# Nanobody variants against the periplasmic mercury ion-binding protein

The target is the periplasmic mercury ion-binding protein from Pseudomonadota.

Target sequence: MKKLFAALALAAVAPAWAAMQTVTLSVPGMTCETCPITVKHALSKVDGVSKTEVSFEKRQAVVTFDDAKTSVQKLIKATEDAGYPSSVKH

Starting nanobody, with both chains numbered sequentially rather than by an antibody scheme: QVQLVESGGGVVQPGRSLRLSCAASGFTVSDYDMGWYRQAPGKQRELVASISSDSGSINYADSVKGRFTISRDNSKNTMYLQMNSLKPEDTAVYYCAKWEFIGYKLHSYWGQGTQVTVSS

Modelled complex:
Amino acid sequence: MKKLFAALALAAVAPAWAAMQTVTLSVPGMTCETCPITVKHALSKVDGVSKTEVSFEKRQAVVTFDDAKTSVQKLIKATEDAGYPSSVKH
Amino acid sequence: QVQLVESGGGVVQPGRSLRLSCAASGFTVSDYDMGWYRQAPGKQRELVASISSDSGSINYADSVKGRFTISRDNSKNTMYLQMNSLKPEDTAVYYCAKWEFIGYKLHSYWGQGTQVTVSS
């Protein structure tokens, strides 16, 4: 029993790389000086987002997230609900 | 009342460094998302750097990444912008800002600005 718990604890350490994803979202409506603040806030409130990097110049948000907790579709919905429709940039 | 006072601007040669300070009163700097903007003559004011209330999220404009560093000193209730490797393109009035959301509405507070001029 104790050996199985120790093995399960070690096996529960998933590689951070395998769980973390990065996506670039195009946010064309981000045209005002405070728009980046609202977009960043909306994305950062999504559970599983660890980093949000917003570029006003490029009209983009680069989001690092735990794909076990959230998804690109949920990130797009978060910006959409904040008034900033977005799409994945390839 | 919320007040933000920028200082540390000046005239410097390219490649030199400046540190801007934003002294805050009426609130605690570690409780709010804050950042630095700049406005060059004839241009829209642009976000340069931001720091979240928990310091877990820091964002930089592409043009300043690797050269500028945002930070806070809670004991002095002051936010900083360390500007290294300054370029003529960095010439602008720099403003500190504080943000808070009440529901979905963003409330922004601004300082008076400090001039940074980078010229040879």

All structures and binding outcomes here are computed predictions, not laboratory measurements.

## 1. Candidate F101N

Problem: Compared with the starting design, our first reference, does F101N improve predicted binding?

Solution: No, predicted binding declines sharply. In the reference, Phe101 in the binder's CDR3 loop rests against Ile37, Thr38 and His41 on a target helix. With asparagine, the binder cannot be placed on the target with confidence. A small polar amide probably cannot replace the broad nonpolar face of the ring. Phe101 stays.

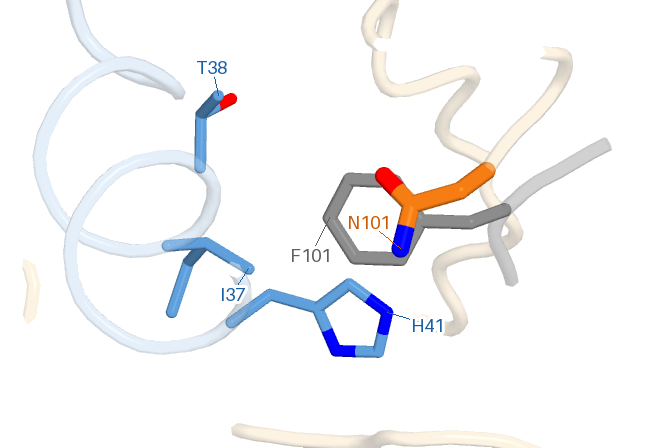
F101N beside target Ile37, Thr38 and His41, with the old side chain in gray, the new one in orange and target residues in blue. Dashes in these pictures mark polar contacts in a single prediction; only those that persist from model to model count as bonds in the text.

## 2. Candidate F101H

Problem: Identify the impact of F101H on predicted binding strength.

Solution: Predicted strength decreases greatly. Histidine keeps a ring at this CDR3 position, yet no reliable arrangement of the complex emerges. Its ring is smaller and more polar than phenylalanine's, which suggests that the patch around target Ile37 and His41 needs more than a flat shape. The reference is unchanged.

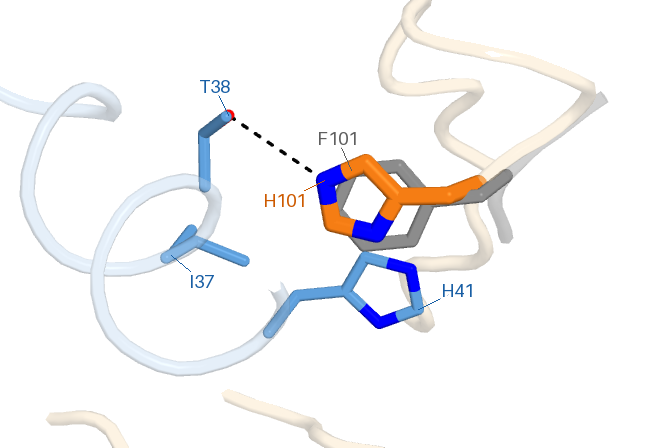
F101H with target Ile37, Thr38 and His41.

## 3. Candidate L106Y

Problem: What happens to binding in the L106Y candidate?

Solution: It is predicted to go down steeply. The binder's Leu106, also in CDR3, lies against target Thr34 and Ile37. With tyrosine, the binder's position becomes uncertain. The long, rigid ring may be too bulky so close to the helix, and the edit is dropped.

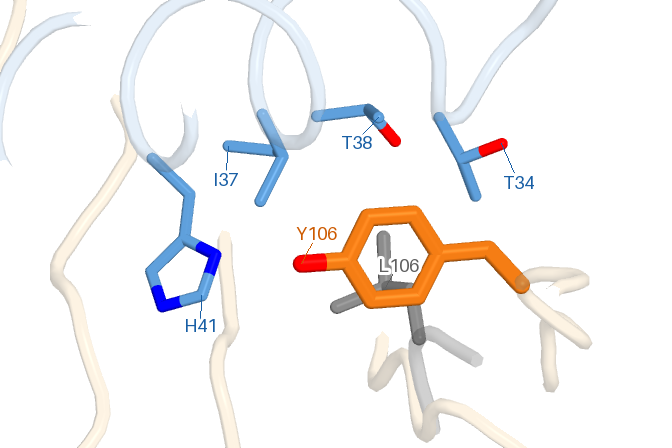
L106Y with target Thr34, Ile37, Thr38 and His41.

## 4. Candidate W99Y

Problem: Is W99Y bad news for binding?

Solution: No, the prediction is about neutral. Trp99 in the binder's CDR3 leans on target Ile37, and tyrosine does the same. A single aromatic ring appears sufficient to hold this contact, but tyrosine brings no clear gain, so the edit is not kept.

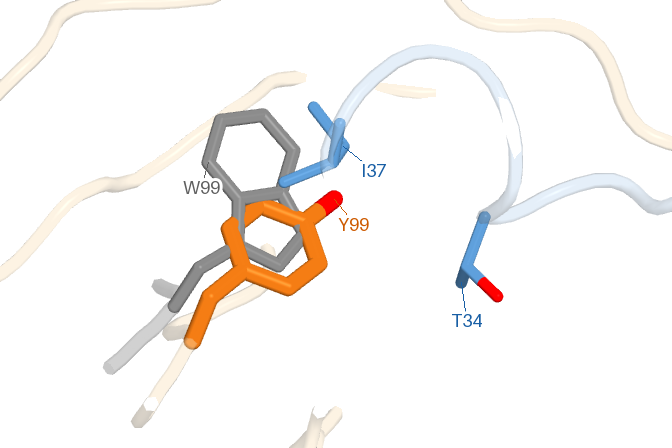
W99Y with target Thr34 and Ile37.

## 5. Candidate K105R

Problem: Is the K105R candidate worse at binding than the reference?

Solution: No, it is computed to be roughly equivalent. Neither lysine nor arginine at position 105 of the binder's CDR3 makes a consistent contact with the target. Exchanging one positive side chain for another presumably leaves the interface much as it is. Lys105 remains.

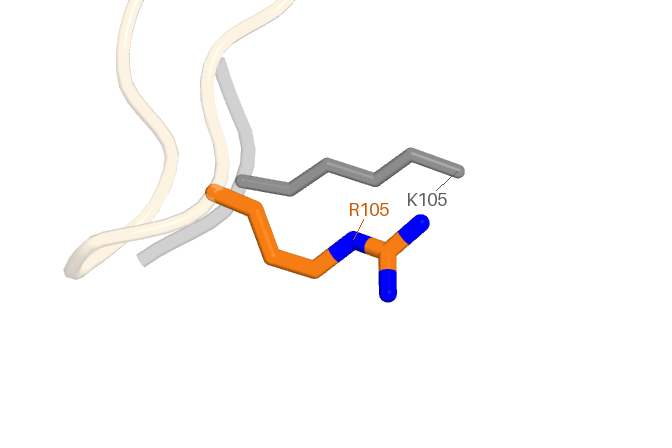
K105R, with no target residue near enough to be drawn.

## 6. Candidate I58T

Problem: Weaker or stronger: the binder with I58T?

Solution: Stronger, according to the prediction. Ile58 in the binder's CDR2 only grazes target Lys40, whereas Thr58 hydrogen-bonds to it through the binder's backbone. Because the new hydroxyl is not the bonding group, the effect may be indirect, with threonine letting the loop settle into a better position. The gain comes despite the loss of a salt bridge between binder Asp62 and target Lys58. This candidate becomes the reference.

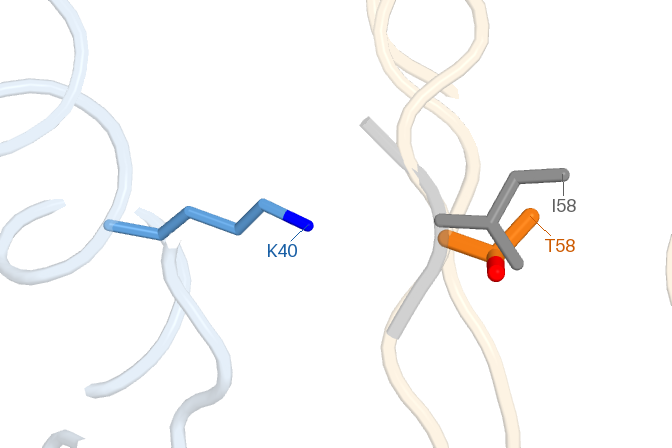
I58T with target Lys40.

## 7. Candidate W99I

Problem: Compared with the reference, which now carries I58T, does W99I improve binding?

Solution: No, predicted binding declines severely. Binder Trp99 covers target Ile37, but the isoleucine version yields no dependable complex. Hydrophobic character alone seems insufficient here, as a short, branched side chain may lack the reach and flat face of a ring. The edit is discarded.

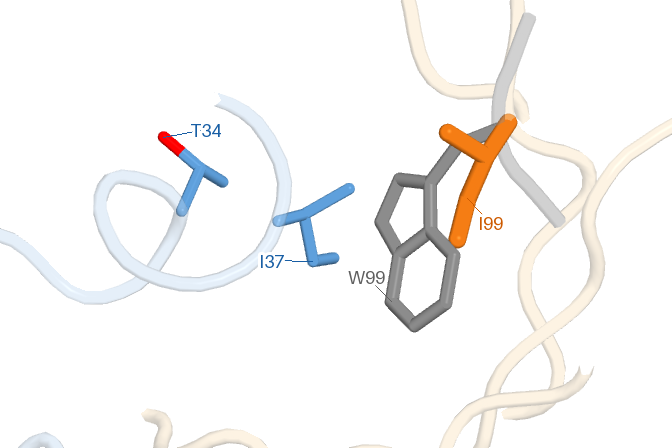
W99I with target Thr34 and Ile37.

## 8. Candidate S57T

Problem: Identify the impact of S57T on binding strength.

Solution: Modelled binding strength decreases. Ser57 in the binder's CDR2 hydrogen-bonds to target Lys40, while threonine hardly reaches that residue. The hydrogen bonds from the binder's Thr58 backbone to target Lys40 and from binder Asp62 to target Ser55 also disappear. Threonine retains a hydroxyl, so its extra methyl group probably disturbs the local geometry. Ser57 stays.

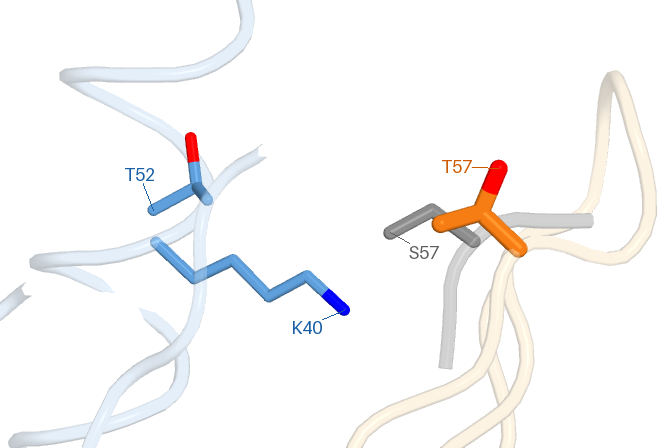
S57T with target Lys40 and Thr52.

## 9. Candidate L106H

Problem: What happens to binding with L106H?

Solution: It is expected to fall a long way. Binder Leu106 fits against target Thr34 and Ile37, but histidine leaves the docking unresolved. Together with the tyrosine result, this suggests that a rigid ring suits this spot poorly. The reference stands.

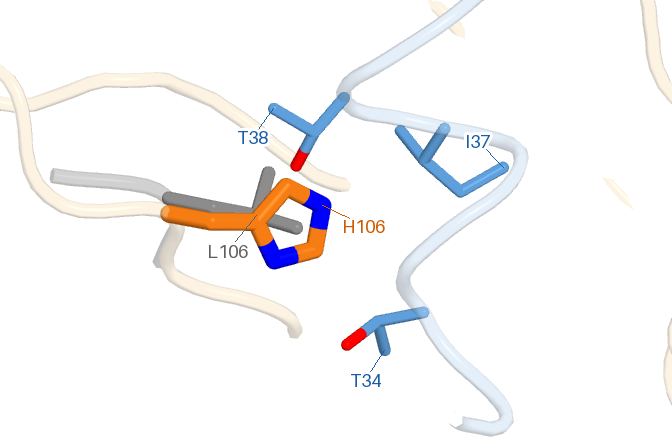
L106H laid onto the reference's pose, with target Thr34, Ile37 and Thr38.

## 10. Candidate S57R

Problem: Plainly put, is S57R bad news for binding?

Solution: Yes, predicted binding suffers. Arginine at binder position 57 trades serine's hydrogen bond with target Lys40 for one with the backbone of target Ser50. As with S57T, binder Thr58 loses its bond to target Lys40, and binder Asp62 loses its bond to target Ser55. The larger side chain may unsettle this region, and its positive charge is an unlikely partner for a lysine. The edit is left out.

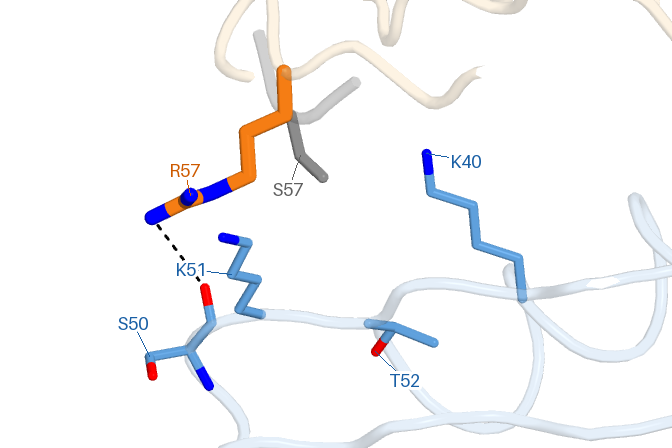
S57R with target Lys40, Ser50, Lys51 and Thr52.

## 11. Candidate L106T

Problem: Is the L106T candidate worse at binding than the reference?

Solution: No, it is predicted to be better. Binder position 106 gives up leucine's packing against target Thr34 and Ile37 and gains a hydrogen bond to target Thr38. Meanwhile, binder Phe101 no longer rests on that threonine. A compact side chain with a hydroxyl seems to match this partly polar stretch of helix better than leucine or either ring. L106T joins I58T in the reference.

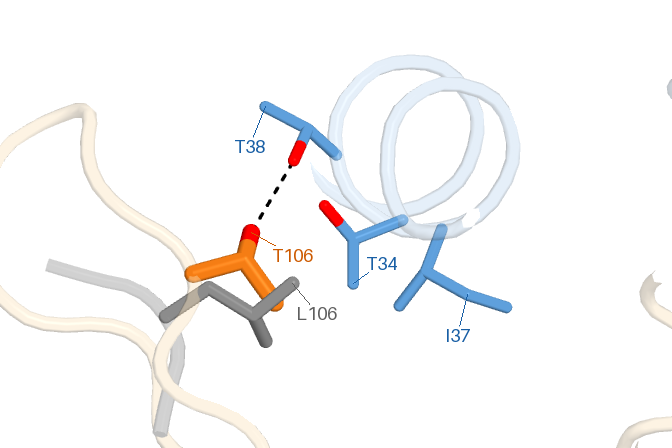
L106T with target Thr34, Ile37 and Thr38.

## 12. Candidate Y104D

Problem: Weaker or stronger: the binder with Y104D?

Solution: Neither, as predicted binding is about the same. Tyr104 in the binder's CDR3 lies against target Asp81 and Ala82, while aspartate merely brushes target Thr38. Losing the ring has little apparent cost, which suggests that its contacts are peripheral. The reference keeps Tyr104.

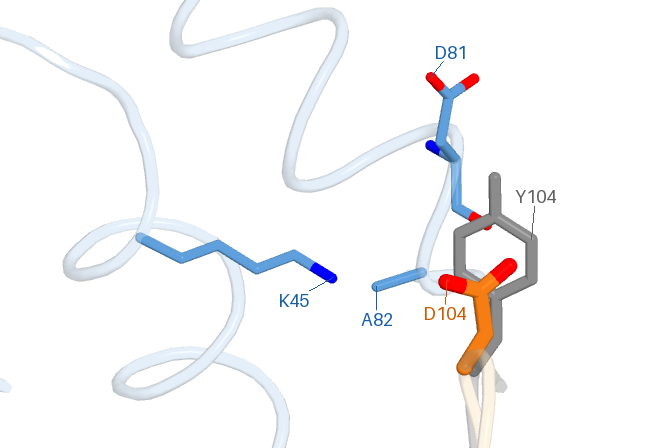
Y104D with target Lys45, Asp81 and Ala82.

## 13. Candidate W99F

Problem: Compared with the reference, does W99F improve binding?

Solution: Yes, predicted binding improves greatly. Phenylalanine at binder position 99 sits against target Ile37 just as tryptophan does, so the contacts alone do not explain the gain. One possibility is that a compact, wholly nonpolar ring fits this hydrophobic spot more comfortably. The reference becomes I58T+W99F+L106T.

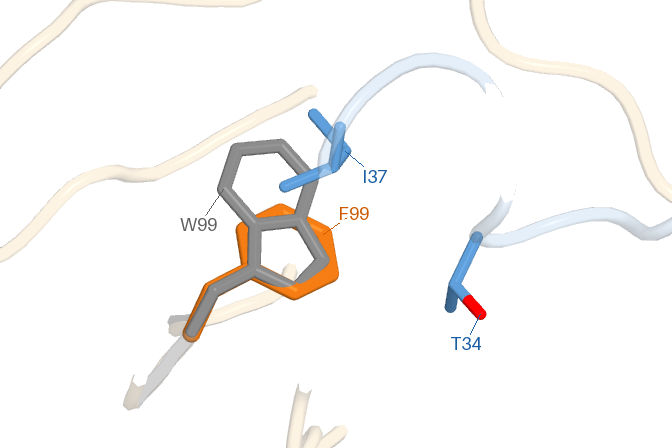
W99F with target Thr34 and Ile37.

## 14. Candidate F101K

Problem: Identify the impact of F101K on binding strength.

Solution: Computed binding strength decreases sharply. In the reference, binder Phe101 touches target Ile37 and His41. Lysine gives no trustworthy placement of the binder, plausibly because a flexible, charged chain is a poor substitute for a nonpolar ring on this patch. The edit is not carried forward.

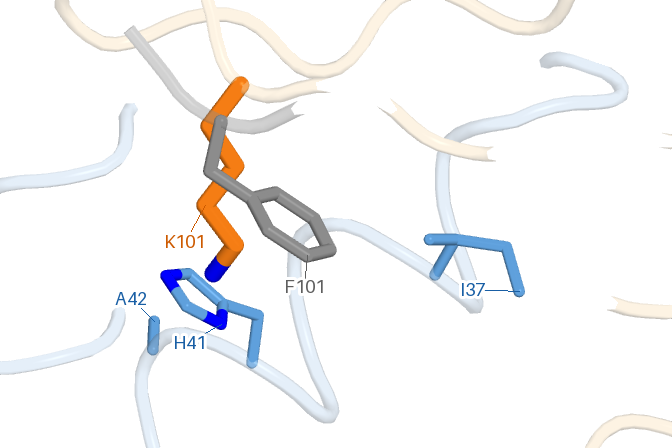
F101K laid onto the reference's pose, with target Ile37, His41 and Ala42.

## 15. Candidate F101M

Problem: What happens to binding in the F101M candidate?

Solution: It is predicted to go down. Methionine at binder position 101 keeps the contact with target His41 but loses the one with target Ile37. The hydrogen bond from binder framework residue Gln44 to the backbone of target Thr31 is lost too. The penalty is milder than for the polar replacements, suggesting that hydrophobicity does part of the job and ring shape adds to it. Phe101 is retained.

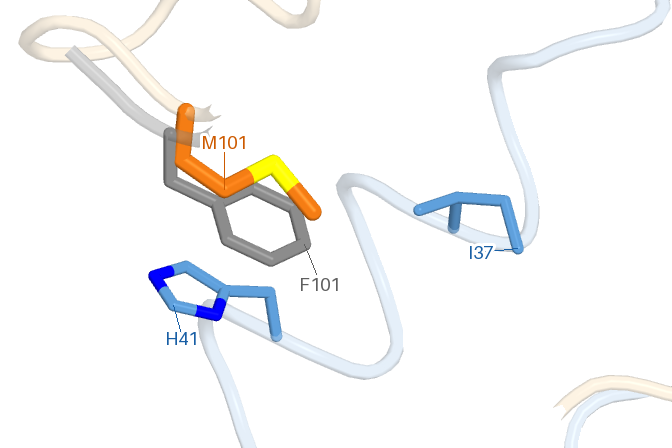
F101M with target Ile37 and His41.

## 16. Candidate F99Y

Problem: Is F99Y bad news for binding?

Solution: Yes, predicted binding suffers badly. Both rings at binder position 99 meet target Ile37, so the contacts offer no explanation. The added hydroxyl may be crowded, or buried without a partner. The result agrees with the earlier candidates, where tyrosine roughly matches tryptophan and phenylalanine far outranks it. Phe99 stays.

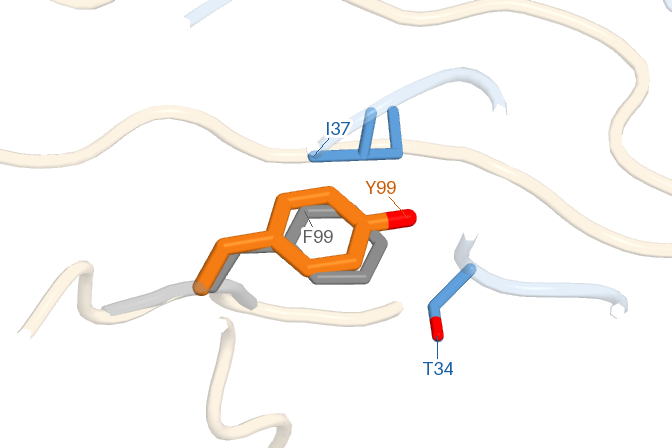
F99Y with target Thr34 and Ile37.

## The best design

The best design overall is I58T+W99F+L106T. It is predicted to bind far better than the start, and its interface is modelled with confidence.

Final sequence: QVQLVESGGGVVQPGRSLRLSCAASGFTVSDYDMGWYRQAPGKQRELVASISSDSGSTNYADSVKGRFTISRDNSKNTMYLQMNSLKPEDTAVYYCAKFEFIGYKTHSYWGQGTQVTVSS

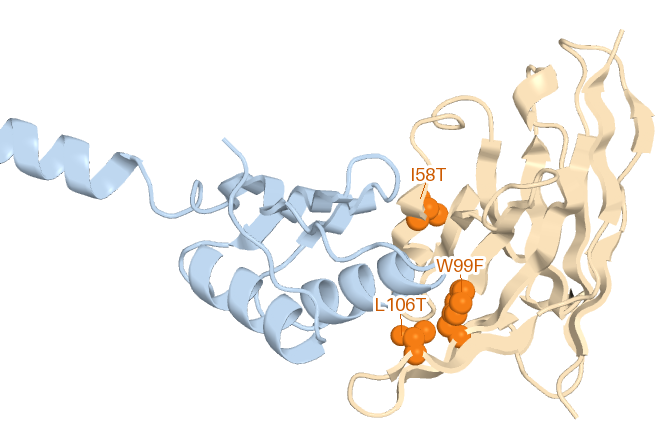
The whole final complex, with the target in pale blue, the binder in pale orange and the side chains that differ from the start as orange spheres.

## What this target wants from a binder

The predictions favor a CDR3 that fits closely against the target helix bearing Ile37, Thr38 and His41. Among the side chains tried, phenylalanine is preferred at binder positions 99 and 101, with both rings on target Ile37 and the latter also on target His41. At binder position 106, the preference is for a small hydrogen-bonding threonine facing target Thr38.

In CDR2, the predictions favor Ser57 and Thr58, which both hydrogen-bond to target Lys40, the threonine through its backbone. Binder positions 104 and 105 appear more forgiving, though each is tested with only one edit.

The binder's framework also contributes to the final modelled interface. Its Tyr37, Arg45 and Trp110 gather around target Glu33, its Leu47 lies on target Pro36 and Ile37, and its Asn59 bonds to the backbone of target Val54. Binder Asp62 bonds to target Ser55 and again forms a salt bridge with target Lys58. No candidate edits these positions, so their preferences are untested.

On the binder, the predictions argue against polar or charged replacements at 101, where even methionine falls short, and against rings at 106 or side chains larger than serine at 57. At 99, they disfavor isoleucine and rank the larger, more polar rings of tyrosine and tryptophan well below phenylalanine.